# Designing a minibinder for a bacterial FMN-binding protein

The target was a bacterial pyridoxamine 5'-phosphate oxidase-related FMN-binding protein.

Target sequence: MLTDEIKRYIDKSVLCWLATASREGLPNVSPKEIFTHYGQNLLIADIASPQSIKNIMENDNVCISFIDILIQKGWQLKGKATIIDSGHLHFNLLLQPLTQMTKGKFPINNIISVQIEKTKPIFAPSYILYPDTTEEEQIKSAIKAYKL

Starting binder sequence: HSERELRRLRRRLVAAARRAIRIQEAILNYVDDREAKQHRLVIDFLRGIEAEVEEMPLAEVRTLLRLVRRSAREARKYLRKLRRAAGEPPGPR

Computed backbone of the complex, before any changes:
């Protein structure tokens, strides 16, 4: 499910957005800065997101999205989340892929491991409406819109 | 040299990962569904080490070997505790 293209987008993204829901379906969306792929799983570091953790414990369905804001393309990933808390016997082993990203600056309270079940590309509407749209055009448009 | 050491440590890491997997699989026989989900995640992680080992630099191999061995020791202790609680005779270490 995680192709090389999806992995490239994961690696270059500064933020992803983690969507979770309570047992009753009340949604929550939180930005996450520390995440990476390992095999076909997405690993997300939880530093201080009690609502996300509470939701996952009640409902393990999650959705993650990330985009390249200049190209205006990205990915939506859906799957099942598993929480590994810092007291878990194997926490330090499972933490290894995330360790390089933190440089030890923040204590990680939980690892959220997402087994990816579905992937869907995200496109700015121009790519859909006007098939000749190029990434170069979209980058120029984004630079102008963000006043970069 | 470092290349010969790296090949040796990669082989040791694979062997350690395989031993750790067997311990985790045995634990699955004694735990409820919620705990089992976490142990299956550990198994998946360990299988990923086997799949990626030939691309790992020496420093990463050394770090993972230490952590996998420690995790296996702790898991072995836990498995023995689970077996005793279930009334089974002591297994091999």
């Amino acid at each position: 499910m995680l192709t090389d293209e999806i992995k490239r987008y994961i690696d270059k993204s500064v933020l992803c957005w983690l969507a979770t829901a309570s047992r009753e379906g009340l949604p929550n969306v939180s930005p996450k800065e520390i995440f990476t792929h390992y095999g076909q799983n997405l690993l997300i570091a939880d530093i201080a997101s009690p609502q996300s953790i509470k939701n996952i414990m009640e409902n393990d369905n999650v959705c993650i999205s990330f985009i390249d804001i200049l190209i205006q393309k990205g990915w939506q990933l859906k799957g099942k989340a598993t929480i590994i808390d810092s007291g878990h016997l194997h926490f330090n082993l499972l933490l290894q892929p995330l360790t390089q990203m933190t440089k030890g600056k923040f204590p990680i309270n939980n690892i959220i491991s997402v087994q990816i079940e579905k992937t869907k590309p995200i496109f700015a509407p121009s790519y859909i409406l006007y098939p000749d749209t190029t990434e170069e055009e979209q980058i120029k448009s984004a630079i102008k819109a963000y006043k970069l | 040299h470092s290349e010969r050491e790296l090949r040796r440590l990669r082989r040791r890491l694979v062997a350690a990962a395989r031993r750790a997997i067997r311990i985790q699989e045995a634990i699955l026989n004694y735990v409820d569904d919620r705990e089992a989900k976490q142990h299956r995640l550990v198994i998946d992680f360990l299988r990923g080490i086997e799949a990626e080992v030939e691309e790992m630099p020496l420093a990463e191999v050394r770090t993972l070997l230490r952590l996998v061995r420690r995790s296996a020791r702790e898991a072995r202790k836990y498995l023995r505790k689970l077996r005793r609680a279930a009334g089974e005779p002591p297994g091999p270490r």

All structures and outcomes here were predicted by computation, and none was measured.

## 1. K37R

Given K37R, the binder was predicted to bind worse than the starting design, which served as the first reference. On binder helix 2, K37 had formed a salt bridge with target D60, hydrogen-bonded to the backbone of target A81 and rested against target T82. Arginine kept only the salt bridge. Positive charge alone seemed insufficient, perhaps because the broad guanidinium group fitted less neatly than lysine's amine.

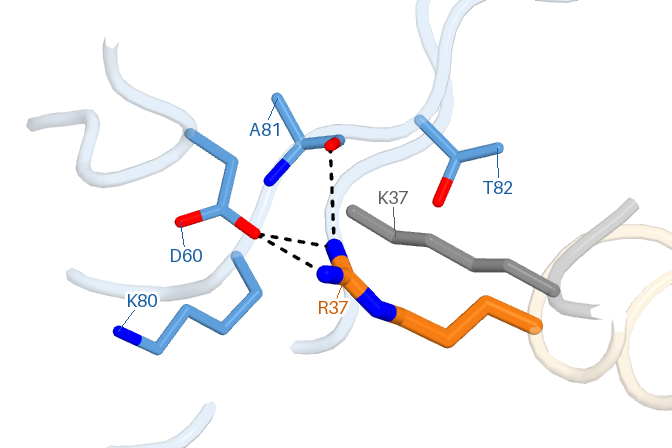
K37R with target D60, K80, A81 and T82, showing the old side chain in gray, the new one in orange and target residues in blue. Throughout, dashed lines are the polar contacts of just the one model drawn; the description keeps to bonds found in a majority of the models.

## 2. L46A

When L46A was introduced, the modelled complex was far weaker. Binder L46, on helix 2, had only grazed target L93, and alanine made no lasting contact. So small a loss hardly explained the result, although leucine may also have supported the binder's own helical packing.

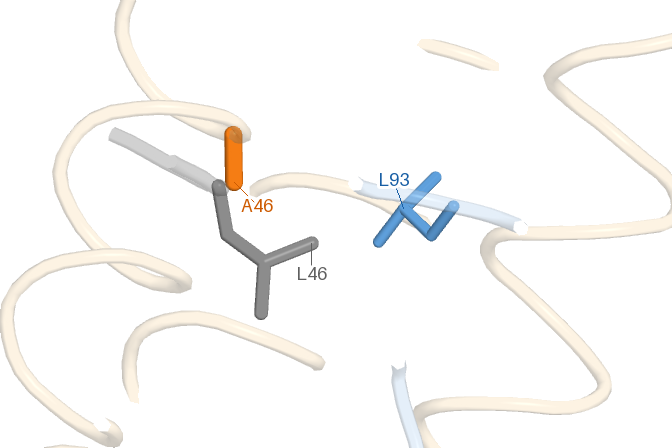
L46A beside target L93.

## 3. L41K

With L41K applied, predicted binding was greatly reduced. Binder L41, on helix 2, had nestled against target T82, L94 and S113, whereas the mutant could not be placed reliably on the target. A plausible cause was the cost of stripping water from a charged amine at a partly nonpolar site.

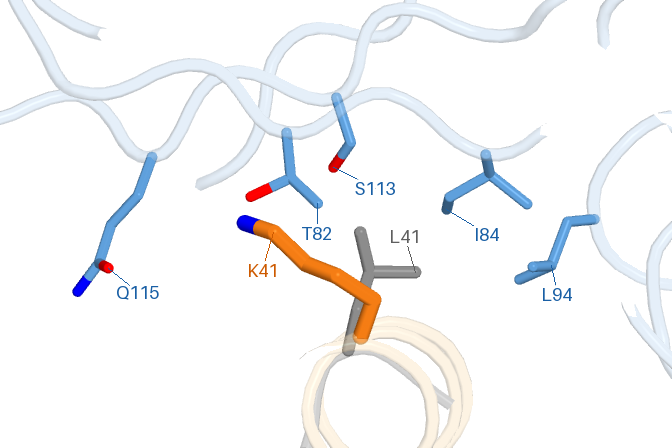
L41K with target T82, I84, L94, S113 and Q115.

## 4. F45Y

Given F45Y, the binder was expected to bind much worse. Binder F45, on helix 2, had sat among target Y38, L93, L94 and P97, with a backbone hydrogen bond to that Y38. Tyrosine kept all this and added a hydrogen bond to the backbone of target L93, while binder L67 lost contact with L93. The site may have had little room for the hydroxyl, even with a bonding partner available.

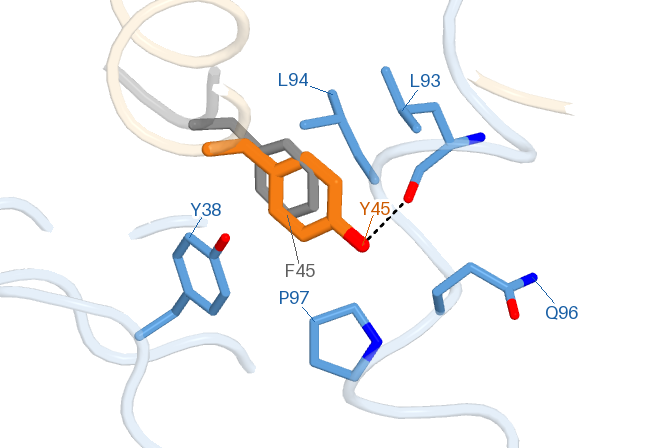
F45Y among target Y38, L93, L94, Q96 and P97.

## 5. F45Q+L46F+I49L+S71Q

When F45Q+L46F+I49L+S71Q was introduced, the predicted complex was far weaker and its arrangement uncertain. In the reference, binder F45, L46 and I49 on helix 2 had faced the patch around target Y38 and L93, while S71 on helix 3 had hydrogen-bonded to target H90. Trading an aromatic ring for polar glutamine could have spoiled the packing, but the four effects could not be separated.

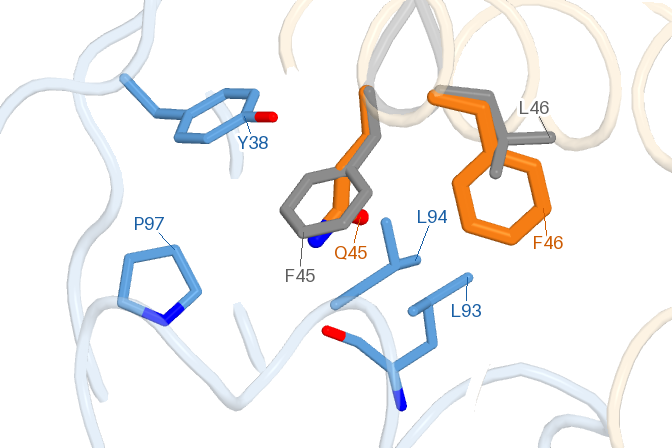
F45Q and L46F, overlaid on the reference pose, with target Y38, L93, L94 and P97.

## 6. V42A+F45Y+L64F+E74K

With V42A+F45Y+L64F+E74K applied, computed binding fell sharply, and no dependable binding geometry emerged. Binder V42 on helix 2 had touched target H90, while L64 and E74 on helix 3 had touched target Q96 and L89, respectively. F45Y had already been very unfavorable alone, so this mutant revealed little about the other three mutations.

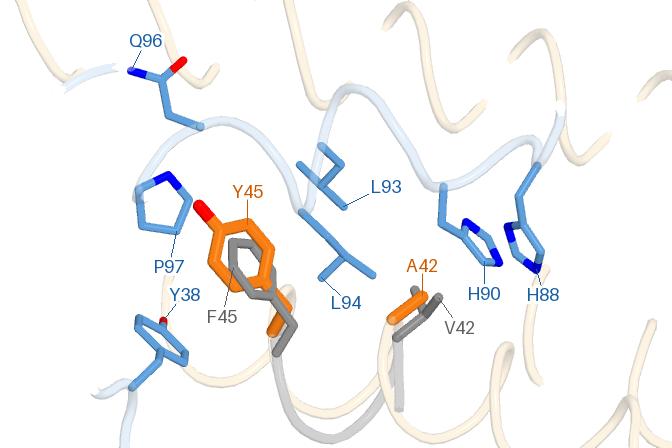
F45Y and V42A with target Y38, H88, H90, L93, L94, Q96 and P97.

## 7. L46F

Given L46F alone, the binder was predicted to bind far worse. Phenylalanine pressed against target L93, which leucine had merely brushed, but binder L67 lost its contact with that residue. Since both shrinking and enlarging binder L46 were costly, the position probably needed a side chain of about leucine's size and shape.

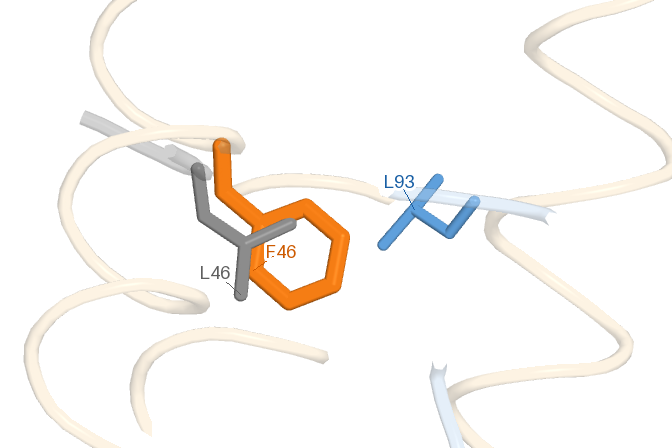
L46F beside target L93.

## 8. K37S

When K37S was introduced, the modelled complex was much weaker. Serine retained none of lysine's contacts, including the salt bridge to target D60. Neighboring binder Q38 also lost its hydrogen bond to the backbone of target I83 and its packing against target I84. The short, neutral side chain apparently could not anchor this part of helix 2.

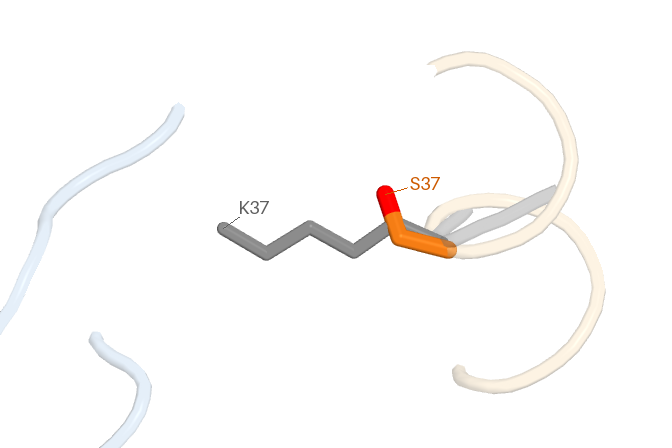
K37S, with the reference binder overlaid on the new pose and no target residue near enough to draw.

## 9. K37Y

With K37Y applied, predicted binding was greatly reduced. Tyrosine hydrogen-bonded to target N41 and S113 and lay against target T82 and Q115. However, the salt bridge disappeared, and binder Q38 again let go of target I83 and I84. Taken together, the three substitutions suggested that both lysine's charge and its slender shape mattered.

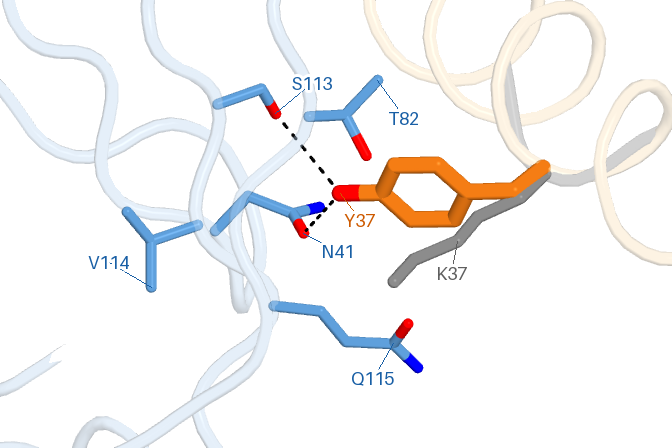
K37Y with target N41, T82, S113, V114 and Q115, the reference binder overlaid on the new pose.

## 10. Q24N

Given Q24N, the binder was expected to bind better, and this mutant became the reference. On binder helix 1, asparagine both hydrogen-bonded to and leaned against target H90, as glutamine had. Elsewhere, binder V42 and L46 gained packing with target L94 and L93, respectively, while binder L67 left L93. An amide shorter by one methylene may have let helix 2 settle closer.

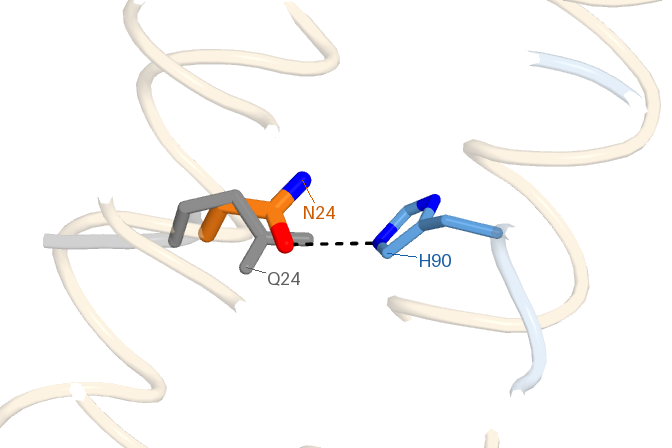
Q24N beside target H90.

## 11. T63V

When T63V was introduced, the predicted complex was about as tight as the reference, and the mutation was not kept. On binder helix 3, threonine and valine each only skimmed target Q96. Exchanging a hydroxyl for a methyl presumably mattered little at the rim of the interface.

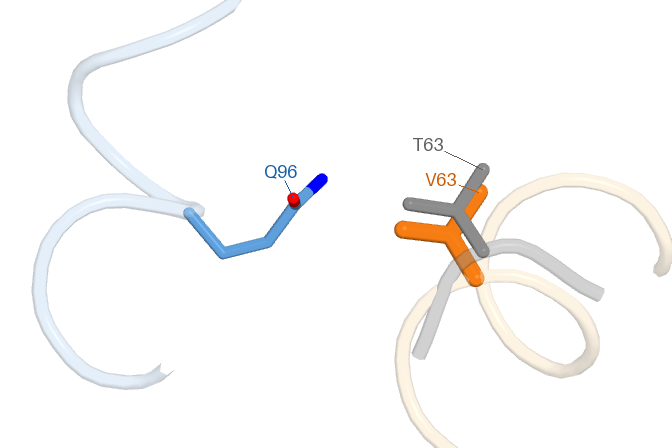
T63V beside target Q96.

## 12. H39Y

With H39Y applied, computed binding was enhanced, and the mutation joined Q24N in the reference. Binder H39, on helix 2, had made only glancing contact with target loop residues H88, L89 and H90. Tyrosine packed against both histidines. Its larger ring probably covered this loop well enough to outweigh the packing lost at binder N24, V42 and L46.

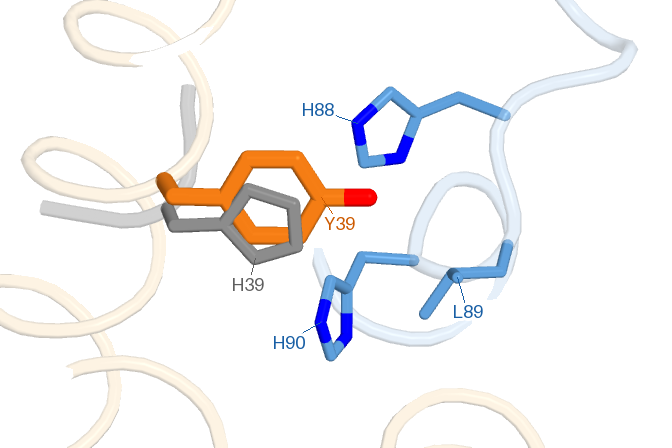
H39Y with target H88, L89 and H90.

## 13. R70A

Given R70A, the binder was predicted to bind about the same, so the reference stood. Neither arginine nor alanine at this helix 3 position made a persistent target contact, which suggested that the charge was dispensable. Binder S71 gained a hydrogen bond to target H90 without evident benefit.

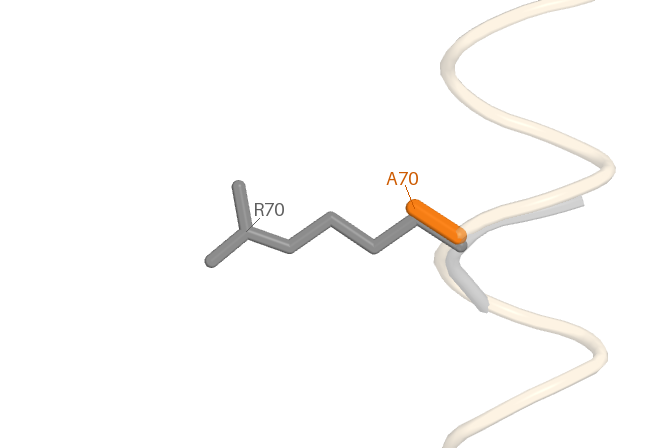
R70A, with no target residue near enough to draw.

## 14. R34K+Y39R+L67M+V68I

When R34K+Y39R+L67M+V68I was introduced, the modelled complex was far weaker, with no trustworthy placement of the binder. Binder R34 on helix 2 and V68 on helix 3 had only grazed target M57 and L93, respectively, while binder L67 had rested on target Q96. Removing the Y39 ring from target H88 and H90 was a reasonable suspect, though that mutation was not tested alone.

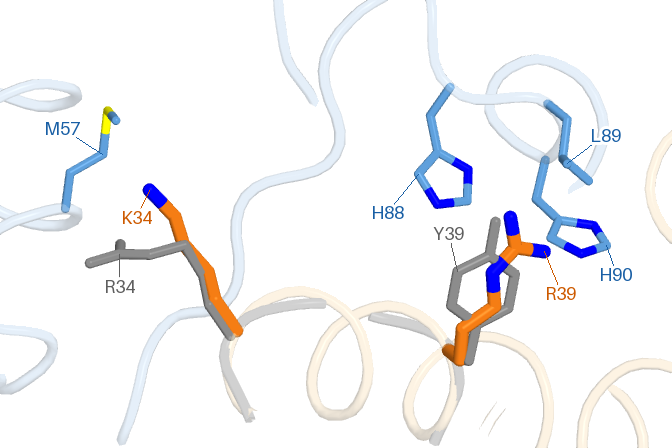
Y39R and R34K, overlaid on the reference pose, with target M57, H88, L89 and H90.

## 15. N24D+Y39L+F45H+I49M

With N24D+Y39L+F45H+I49M applied, predicted binding was reduced. Binder D24 kept the hydrogen bond to target H90, and M49 kept the backbone hydrogen bond to target Y38. However, binder L39 lost target H88 and scarcely reached H90, while binder H45 lacked phenylalanine's contact with target L93. Thinner packing at these two sites may have contributed, but no single mutation could be blamed.

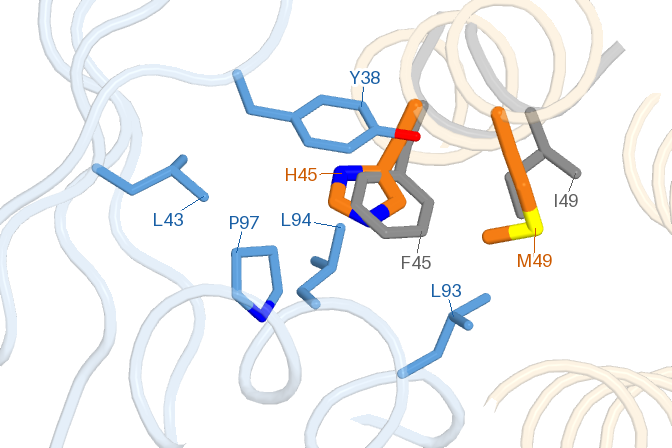
F45H and I49M with target Y38, L43, L93, L94 and P97.

## 16. L41V+F45H+G48A+E52L

Given L41V+F45H+G48A+E52L, the binder was expected to bind better, and all four helix 2 mutations entered the reference. Binder V41 touched target T82 and S113, where leucine had touched I84 and S113. Binder H45 preserved the ring packing against target Y38, L93, L94 and P97.

Binder G48 had hardly reached target Y38, and E52 had made no stable contact. Now A48, L52 and the unchanged I49 all packed around that tyrosine, although its hydrogen bonds to the binder backbone at positions 45 and 49 were lost. A broader nonpolar surface, along with alanine's greater helix preference over glycine, plausibly explained the gain, but the credit belonged to the set.

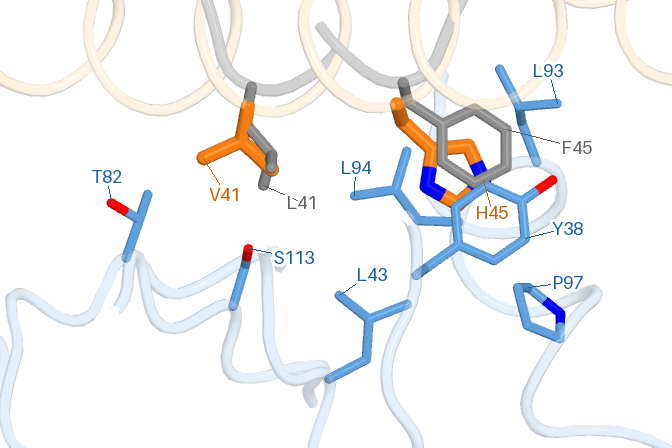
F45H and L41V with target Y38, L43, T82, L93, L94, P97 and S113.

## 17. H1S+Q38E+V41A+I49M

When H1S+Q38E+V41A+I49M was introduced, the computed complex was about equally tight, and the reference was retained. Binder position 1, at the N-terminus, had no lasting target contact before or after. Binder E38, lacking glutamine's amide donor, lost the hydrogen bond to the backbone of target I83, and binder A41 lost target S113. Meanwhile, binder M49 reached target L93, and K37 bonded to the backbone of target A81. Gains and losses may have cancelled.

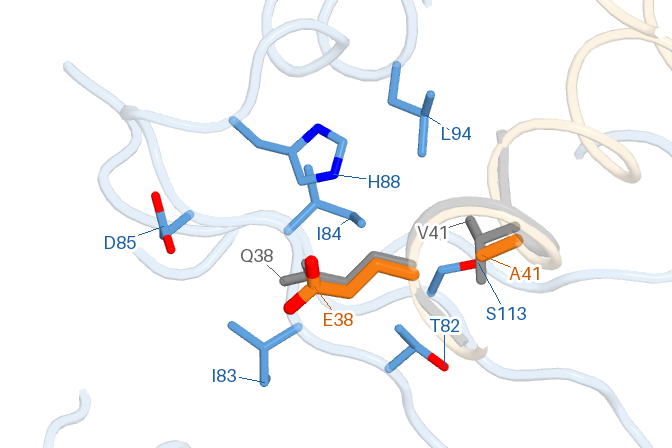
Q38E and V41A with target T82, I83, I84, D85, H88, L94 and S113.

## 18. N24D+Q38M+E60D+Y78D

With N24D+Q38M+E60D+Y78D applied, predicted binding dropped steeply. Binder D24 still bonded to target H90, and M38 kept its packing but lost the hydrogen bond to target I83. On binder helix 3, D60 hydrogen-bonded to target Q100 where glutamate had brushed Q96, and D78 gave up most of tyrosine's contact with target L89. The lost contacts and added negative charge were all possible causes.

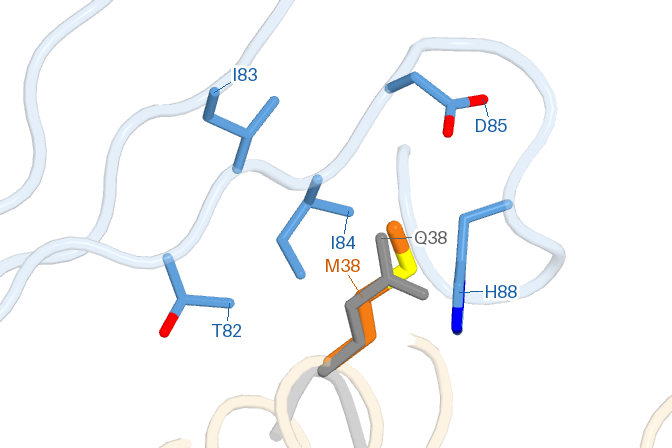
Q38M with target T82, I83, I84, D85 and H88.

## The final design and what the target wanted

The best design was mutant 16, which carried Q24N+H39Y+L41V+F45H+G48A+E52L. It was predicted to bind far better than the starting design, and its interface was modelled with confidence.

Final binder sequence: HSERELRRLRRRLVAAARRAIRINEAILNYVDDREAKQYRVVIDHLRAIEALVEEMPLAEVRTLLRLVRRSAREARKYLRKLRRAAGEPPGPR

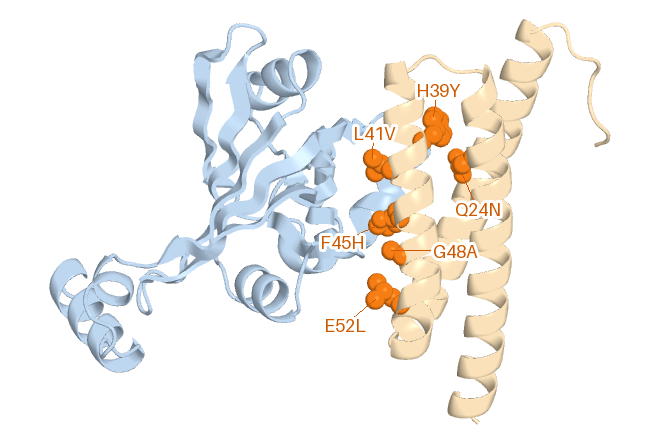
The final complex, with the target in pale blue, the binder in pale orange and side chains that differ from the start as orange spheres.

The predictions favored an interface carried by binder helix 2. Toward one end, they favored lysine at 37 to pair with target D60, glutamine at 38 to bond with the backbone of target I83, and tyrosine at 39 to cover target H88 and H90. Farther along, they favored a modest nonpolar residue at 41, leucine at 46 and a compact ring, phenylalanine or histidine, at 45. Nonpolar residues at 48, 49 and 52 surrounded target Y38, though the evidence for them came from a combined mutant. From helix 1, a short amide at 24 suited target H90, while L64, L67, E74 and Y78 on helix 3 supplied flanking contacts.

The changes to avoid, by these predictions, were replacing binder K37, putting lysine at 41 or tyrosine at 45, and making position 46 much smaller or larger. Extra hydrogen bonds alone did not reliably improve predicted binding, which seemed to depend more on side chains of suitable size, shape and charge.